Design review of a nanobody against a VapC family toxin

The target is a VapC family toxin of a type II toxin-antitoxin system, from an unclassified Daejeonella. The sequence used may be one domain of the protein.

Target sequence: MASKIFLDANVILEYFLKREKQNESRAIFLQIQEGLVRGFTTSSVVQACGYFLIKSVGKETTREILLNMLRYITIIDCGHETVVLALNSIISDPEDAIQYHSALVNNIEFYITFDEDLIKYSASHLPIMTPDKFLNS

The binder is a 117-residue nanobody (VHH).

Starting design: QVQLQESGGGLVEAGGSLRLSCLGSGLKKLAGNHGWFRQAPGKEREFVASINHRFRKTNYADSVKGRFTISRDNAKNTVYLQMSSLKPEDTAVYYCAGGGYPSGAVWGQGTQVTVSS

The two are predicted to dock like this:
């Protein structure tokens, strides 16, 4: 199966809110849609995206955007034990810790984010990098 | 921008081997993720293998694991698919993809592989 990549909320929002680095996120979305890589995120990331999208384009448009995205991006889950392990890890932000560990237990190969603080925790078994780094590697 | 050209396809008996090549050309060297896909008549295109050379990551479809090997030669700007123990069900047009940032991926024109029983 193609490489499994995880998309952070900031990568998704960069694309849909047409932020400064939209082209990097767009290229990731296109590679997922074309099948070159497999895209994953968590339900909590979708909730965070919904919060910000609602403020920009309203509830109905947000629902349509998120449903369309979920045709080619898959939700992964983790259980109680993984959350406990995440909160005991060296990643200090609880949301980042839980999302990273959710990706880890679902055999994600690359964790994609614009968060420079999170990138500092990158490891060989689950590298953390920007869309640009991933696309130009 | 890069352009991709596949070669190495042909007719081979079951159990045989072929090596496909994907040559990158244009002003930009191959970078990022590259993959091989295939499409048999009447079927949808399917993933075969991918490589990210910098991170030394390769992935394979379950149907080809242990029989196919993807590799890259940076000096030749080429991605390879070594196919062994070929089966009639491996018959398809094989496509190379990758290197299309910022527009996603660039696709080659395809090369036919036919495995006779």
């Amino acid at each position: 199966m193609a490489s499994k990549i995880f998309l952070d909320a900031n990568v998704i929002l960069e694309y849909f809110l047409k932020r400064e680095k939209q082209n990097e996120s767009r290229a990731i979305f296109l590679q997922i849609q074309e099948g070159l890589v497999r895209g994953f995120t968590t339900s909590s990331v979708v909730q965070a995206c919904g919060y910000f999208l609602i403020k920009s384009v309203g509830k109905e448009t947000t629902r349509e955007i998120l449903l369309n995205m979920l045709r080619y991006i898959t939700i992964i889950d983790c259980g109680h034990e993984t959350v406990v392990l995440a909160l005991n890890s060296i990643i200090s932000d609880p949301e980042d810790a839980i999302q990273y560990h959710s990706a880890l237990v679902n055999n994600i190969e690359f964790y994609i984010t614009f968060d420079e603080d999170l990138i500092k925790y990158s490891a060989s078994h689950l590298p953390i990098m920007t869309p640009d780094k991933f696309l130009n590697s | 921008q890069v352009q991709l050209q596949e070669s190495g396809g042909g007719l081979v008996e079951a159990g045989g081997s072929l090596r496909l090549s994907c040559l990158g050309s244009g002003l930009k060297k191959l970078a990022g993720n590259h993959g091989w896909f295939r499409q048999a008549p009447g079927k949808e295109r399917e993933f075969v293998a991918s490589i990210n050379h910098r991170f030394r990551k390769t992935n394979y479809a379950d149907s080809v694991k242990g029989r196919f090997t993807i590799s890259r030669d940076n000096a030749k700007n080429t991605v390879y698919l070594q196919m062994s123990s070929l089966k009639p069900e491996d018959t398809a047009v094989y496509y190379c993809a990758g290197g299309g940032y910022p527009s996603g991926a660039v696709w080659g024109q395809g090369t036919q592989v036919t495995v006779s029983s």

The site brings together the target's N-terminus, the helix and loop from Asn23 to Val37, Glu109 and Phe110, and the C-terminal stretch ending at Ser137. Both chains are numbered sequentially, without an antibody numbering scheme. No binder here has been made or tested; all structures and outcomes are computed. Each candidate is built on the baseline, the best design so far, and compared with it.

Candidate 1. The binder changes asparagine 59 to glutamine in CDR2 and tyrosine 101 to alanine in CDR3. Asn59 touches target Ala2 and hydrogen-bonds to Ser3 and Glu109; Tyr101 lies against target Glu24, Ala27, Leu135 and Asn136 and hydrogen-bonds to Asp132. Predicted affinity sinks far below the baseline. No reliable pose emerges. Losing the ring or lengthening the amide could each be responsible.

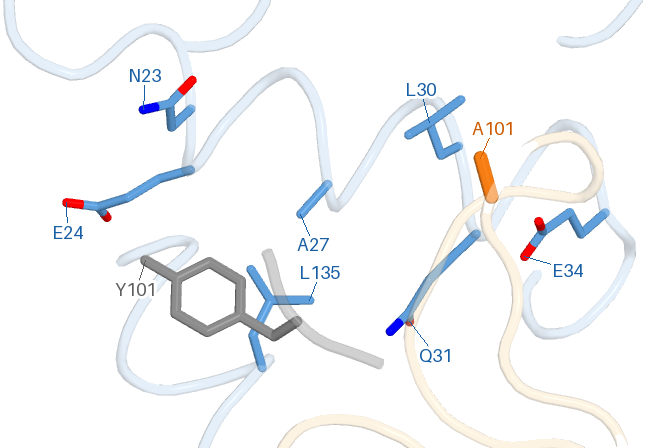
Tyrosine 101 to alanine, overlaid on the earlier pose near target Glu24, Ala27 and Leu135, with the old side chain gray, the new one orange and target residues blue. Each close-up shows one of several predicted models, with close polar atoms joined by dashes; only those that persist from model to model count as bonds in the text.

Candidate 2. Two CDR3 replacements come together: serine 103 to leucine and glycine 104 to tyrosine. Ser103 grazes target Arg26 and Leu30, while the Gly104 backbone hydrogen-bonds to target Gln31. This binder is predicted to grip much worse. Its placement is uncertain. The added bulk may crowd the target helix, though the two effects cannot be separated.

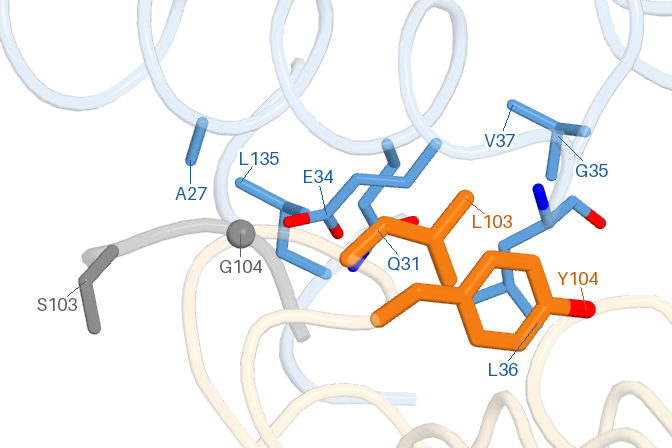
Serine 103 to leucine and glycine 104 to tyrosine, overlaid on the earlier pose near target Ala27, Gln31 and Glu34.

Candidate 3. CDR3 takes alanine 97 to proline and tyrosine 101 to valine. Ala97 only brushes target Leu36, whereas Tyr101 spans target Glu24, Ala27 and the C-terminal helix. The modelled grip is looser than before, with no dependable pose. Valine may lack the ring's reach, or proline may distort the base of the loop.

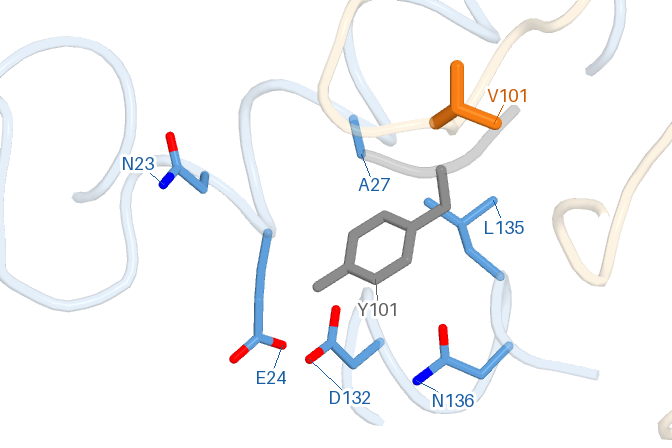
Tyrosine 101 to valine, with target Glu24, Ala27, Asp132 and Leu135.

Candidate 4. The replacement is asparagine 33 to aspartate in CDR1, where Asn33 rests on target Leu36 and Phe134. The interface is predicted to be far less stable, and the binder finds no convincing position. Since size hardly changes, the likely cost is burying a negative charge against hydrophobic residues.

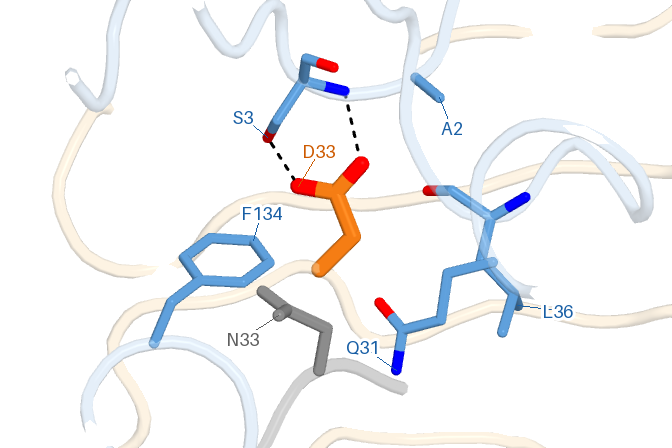
Asparagine 33 to aspartate, with target Gln31, Leu36 and Phe134.

Candidate 5. CDR2 takes asparagine 52 to arginine, where Asn52 hydrogen-bonds to target Ser137. The computed binder is about as sticky as before, and the baseline stands. Arg52 keeps a bond to Ser137, reaches target Phe110 and Phe134, and bonds to the Phe134 backbone. Losses elsewhere may cancel these gains: binder Asn33 leaves Phe134, Phe55 leaves Ser137, and Tyr101 loses its bond to target Asp132.

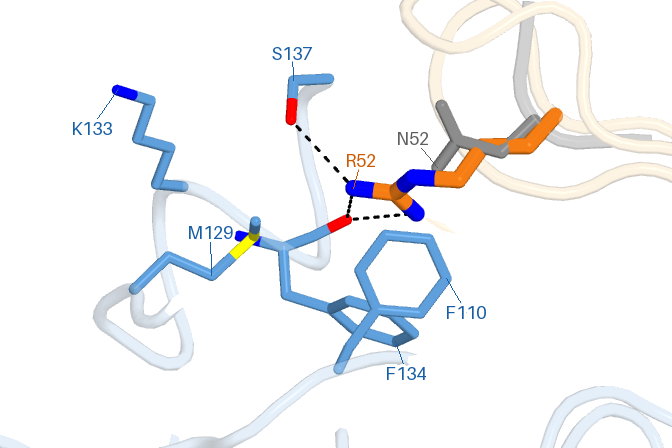
Asparagine 52 to arginine, with target Phe110, Phe134 and Ser137.

Candidate 6. The replacement is arginine 54 to tyrosine, at a CDR2 position touching target Ser137. Predicted binding persists essentially unchanged, so Arg54 stays. Tyr54 retains that contact and hydrogen-bonds to target Lys133, but binder Asn52 and Asn59 lose their bonds to target Ser137 and Glu109. This looks like an even trade.

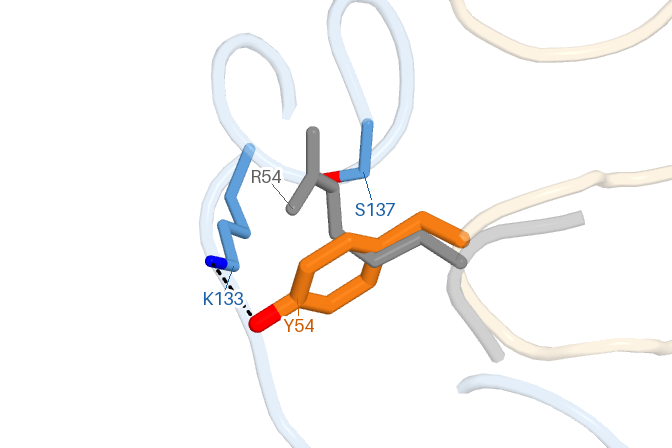
Arginine 54 to tyrosine, with target Lys133 and Ser137.

Candidate 7. The replacement is asparagine 33 to leucine, at the position facing target Leu36 and Phe134. Predicted affinity rises above the baseline, and Leu33 is carried forward. It touches only Leu36, and binder Asn59 and Tyr101 each lose a contact, so added contacts do not explain the gain. A nonpolar side chain probably costs less to bury here, which also fits the aspartate result.

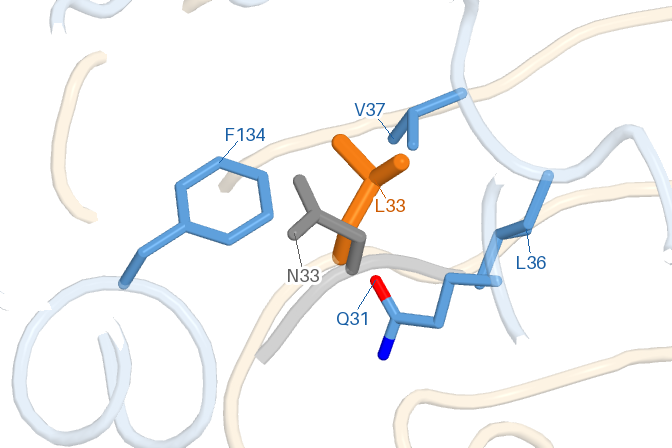
Asparagine 33 to leucine, with target Leu36, Val37 and Phe134.

Candidate 8. CDR3 takes glycine 104 to arginine, where the backbone bonds to target Gln31. The binder is expected to grip far worse, and no trustworthy pose results. There may be no room for a long side chain, or the loop may need a backbone conformation that glycine adopts most easily.

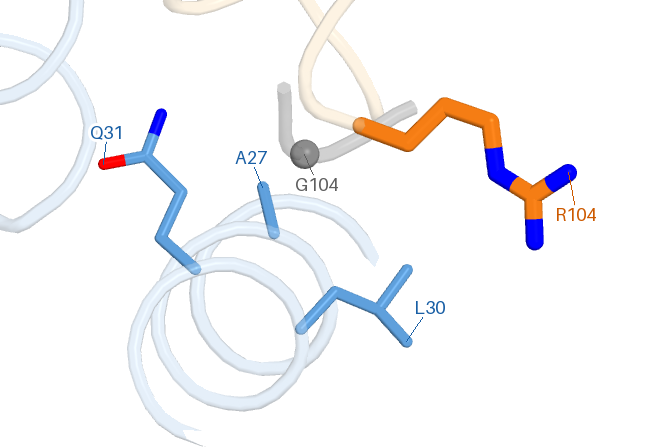
Glycine 104 to arginine, with target Ala27, Leu30 and Gln31.

Candidate 9. The replacement is lysine 57 to methionine in CDR2, where Lys57 leans on target Phe110. The predicted grip is much looser, and the binding geometry is unresolved. Methionine could offer similar nonpolar contact, so the missing positive charge near target Glu109 is the likelier cause.

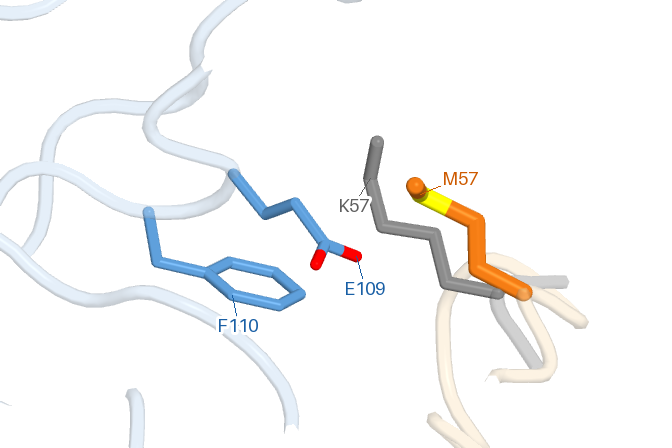
Lysine 57 to methionine, overlaid on the earlier pose beside target Glu109 and Phe110.

Candidate 10. Asparagine 52 to arginine returns, now alongside Leu33. In this baseline Asn52 touches target Phe110 and hydrogen-bonds to Ser137. The modelled interface is more stable, and Arg52 joins the baseline. It lies against target Phe110, Phe134 and Ser137 and bonds to the Phe134 backbone. Binder Lys57 shifts from Phe110 into a salt bridge with target Glu109, and Asn59 gains bonds to target Met1 and Ser3. Only position 33 differs from candidate 5, so arginine's value apparently depends on that residue, perhaps because Leu33 leaves Phe134 free.

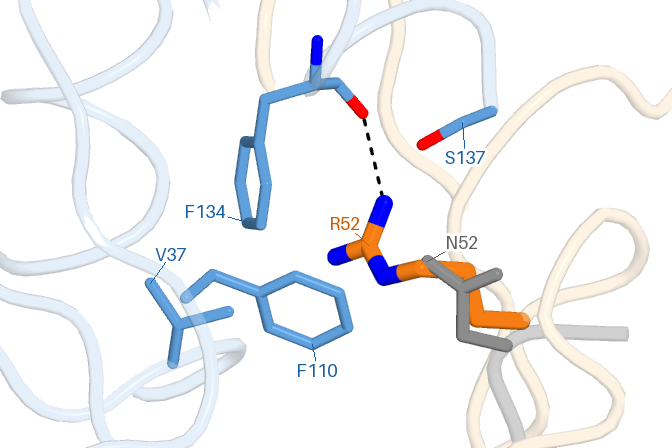
Asparagine 52 to arginine, with target Val37, Phe110, Phe134 and Ser137.

Candidate 11. CDR2 takes arginine 52 to tryptophan and lysine 57 to glycine. Arg52 contacts target Phe110, Phe134 and Ser137, and Lys57 pairs with target Glu109. The pair renders the binder far less sticky in the prediction. Trp52 still meets both phenylalanines but loses Ser137 and the backbone bond, while Gly57 makes no lasting contact. Aromatic contact seems unable to make up for the lost polar interactions, though neither replacement is isolated.

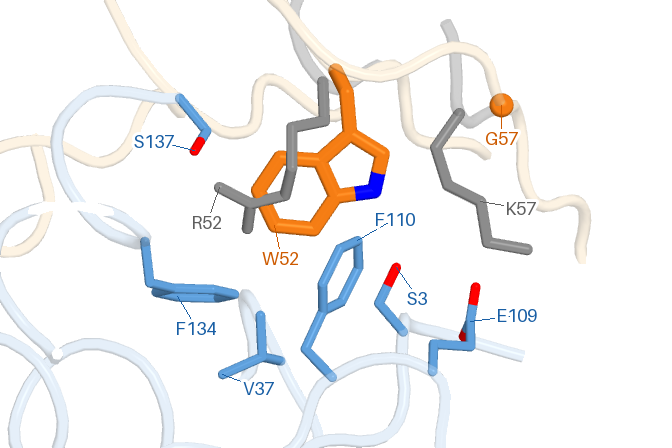
Arginine 52 to tryptophan and lysine 57 to glycine, with target Glu109, Phe110 and Phe134.

Candidate 12. The replacement is phenylalanine 55 to serine, removing a CDR2 ring that covers target Phe110, Met129 and Ser137. Relative to the baseline, predicted binding deteriorates. Ser55 merely skims Ser137. Binder Arg52 and Arg54 gain hydrogen bonds, but these apparently cannot compensate for uncovering the hydrophobic patch.

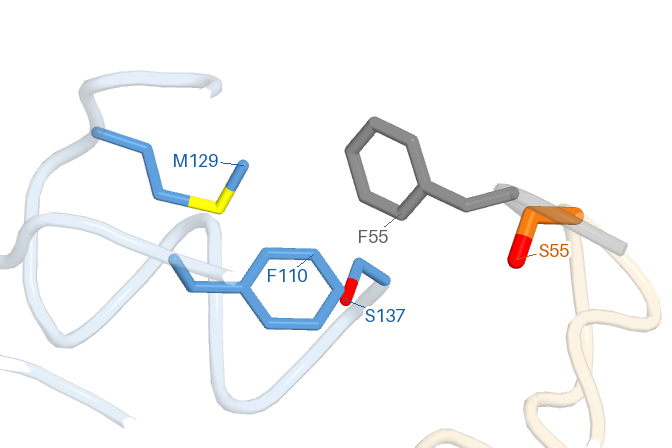
Phenylalanine 55 to serine, with target Phe110, Met129 and Ser137.

Candidate 13. The replacement is glycine 104 to leucine, again at the backbone contact with target Gln31. Computed affinity falls far below the baseline, without a credible pose. Aromatic, charged and aliphatic replacements have now fared alike, suggesting a limit on space or backbone shape.

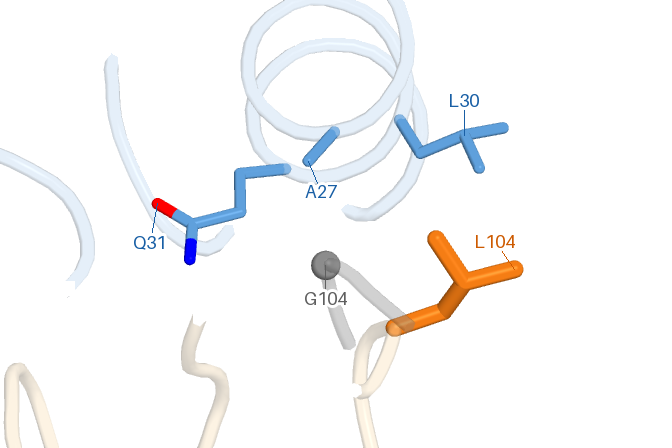
Glycine 104 to leucine, with target Ala27, Leu30 and Gln31.

Candidate 14. Tyrosine 101 to lysine is made alone, with Tyr101 now touching target Asn23, Glu24 and Leu135. The binder is predicted to grip worse. Lys101 makes only glancing contact with target Ala27, and binder Gly104 loses its bond to target Gln31. The ring probably both covers the surface and steadies CDR3, consistent with the alanine and valine candidates.

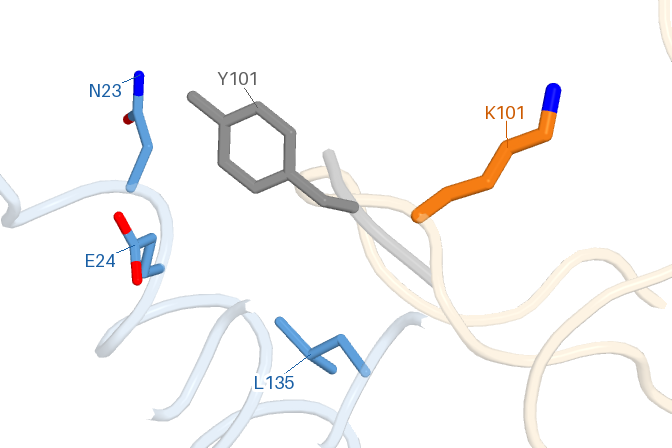
Tyrosine 101 to lysine, with target Asn23, Glu24 and Leu135.

Candidate 15. The replacements are glycine 32 to alanine in CDR1 and phenylalanine 55 to tryptophan. Gly32 lightly touches target Leu135, Asn136 and Ser137; Phe55 covers target Phe110, Met129 and Ser137. The predicted grip is tighter, and both enter the baseline. Ala32 settles against Asn136 and Ser137. Trp55 keeps the old ring's contacts, extends to target Pro127 and hydrogen-bonds to Ser137, including its backbone. Both plausibly fill space around the C-terminus, but neither can be credited alone.

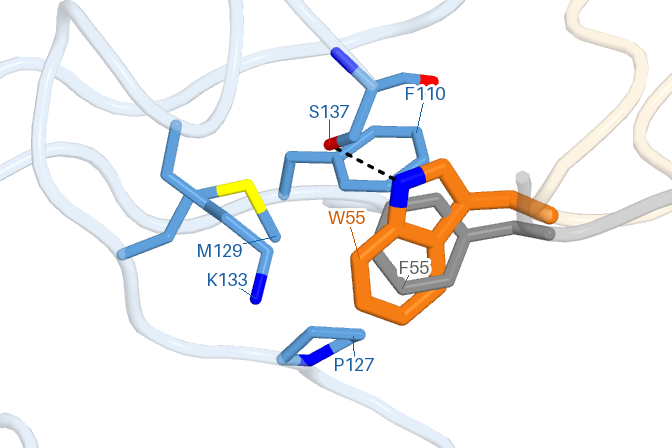
Phenylalanine 55 to tryptophan, with target Phe110, Pro127, Met129 and Ser137.

Candidate 16. The binder takes alanine 32 to proline and arginine 52 to lysine. Ala32 sits against target Asn136 and Ser137; Arg52 contacts target Phe110 and Ser137 and bonds to the Phe134 backbone. The interface is expected to be much less stable, and no clear pose appears. Proline may strain CDR1, or lysine may be a poor substitute for arginine's flat, hydrogen-bonding head despite sharing its charge.

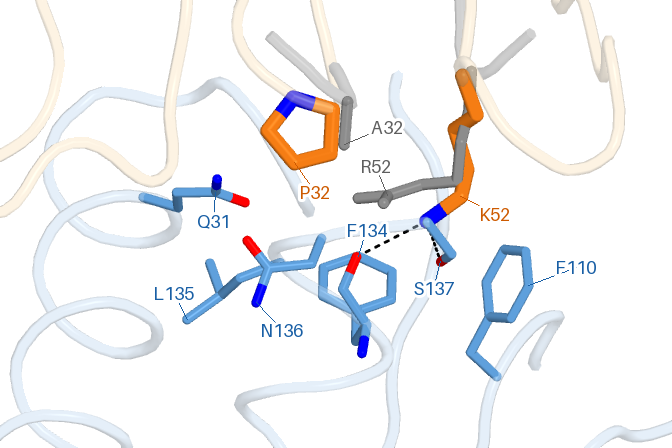
Alanine 32 to proline and arginine 52 to lysine, with target Phe110, Phe134, Asn136 and Ser137.

Candidate 17. The replacements are asparagine 59 to valine and serine 103 to threonine. Asn59 bonds to the target's Met1 backbone and touches Ala2 and Ser3, while Ser103 grazes target Ala27 and Leu30. The modelled binder becomes less sticky. Val59 retains only Ala2, and Thr103 just brushes Leu30. The lost hydrogen bond is the likelier cause, although it is not tested separately.

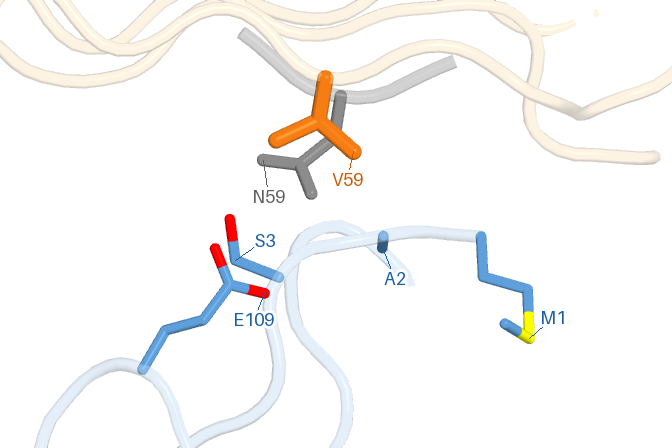
Asparagine 59 to valine, with target Met1, Ala2 and Ser3.

Candidate 18. The replacement is serine 103 to isoleucine, at the faint contact with target Ala27 and Leu30. Predicted binding stays about level, and Ser103 is retained. Ile103 scarcely reaches Leu30. The position appears peripheral and tolerant, which points toward positions 104 and 59 as the trouble in candidates 2 and 17.

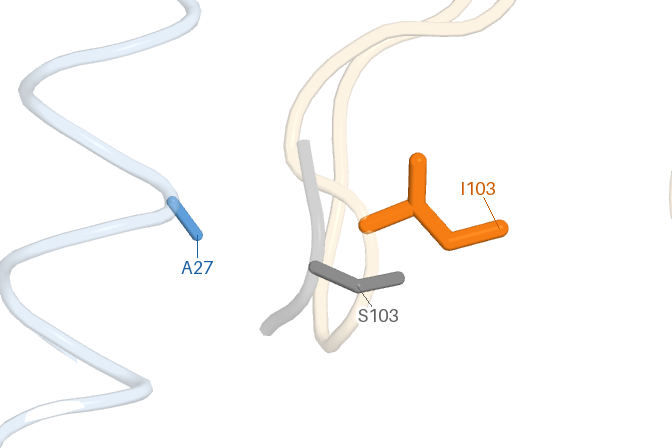
Serine 103 to isoleucine, with target Ala27.

The best design overall is candidate 15, which carries glycine 32 to alanine, asparagine 33 to leucine, asparagine 52 to arginine and phenylalanine 55 to tryptophan. It is predicted to bind far better than the start, with a confidently modelled interface.

Final design: QVQLQESGGGLVEAGGSLRLSCLGSGLKKLAALHGWFRQAPGKEREFVASIRHRWRKTNYADSVKGRFTISRDNAKNTVYLQMSSLKPEDTAVYYCAGGGYPSGAVWGQGTQVTVSS

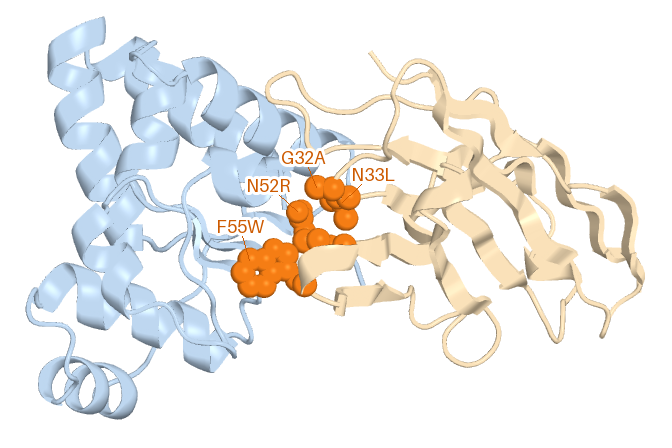
The final complex, with the target pale blue, the binder pale orange and side chains that differ from the start as orange spheres.

The predictions favor a binder whose CDR2 covers target Phe110, Pro127, Met129 and Phe134 while hydrogen-bonding to the C-terminus. That means a large aromatic at binder position 55, arginine at 52 together with leucine at 33, lysine at 57 opposite target Glu109, and asparagine at 59 against the target's N-terminus. Alanine at 32 fits beside target Asn136 and Ser137, though its own contribution is unknown. Unvaried framework residues complete the interface: binder Phe37 meets target Gly35 and Leu36, Phe47 and Tyr60 meet the N-terminus, and Trp107 bonds to target Glu34.

The predictions also favor keeping binder Tyr101 and Gly104, although these, like Leu33, are not among the final model's main contacts. Positions 54 and 103 appear to allow some freedom. The changes to avoid are a negative charge at 33, a small polar residue at 55, loss of charge at 57, loss of the ring at 101 and bulk at 104. Prolines at 32 and 97 are suspect, but appear only alongside other replacements.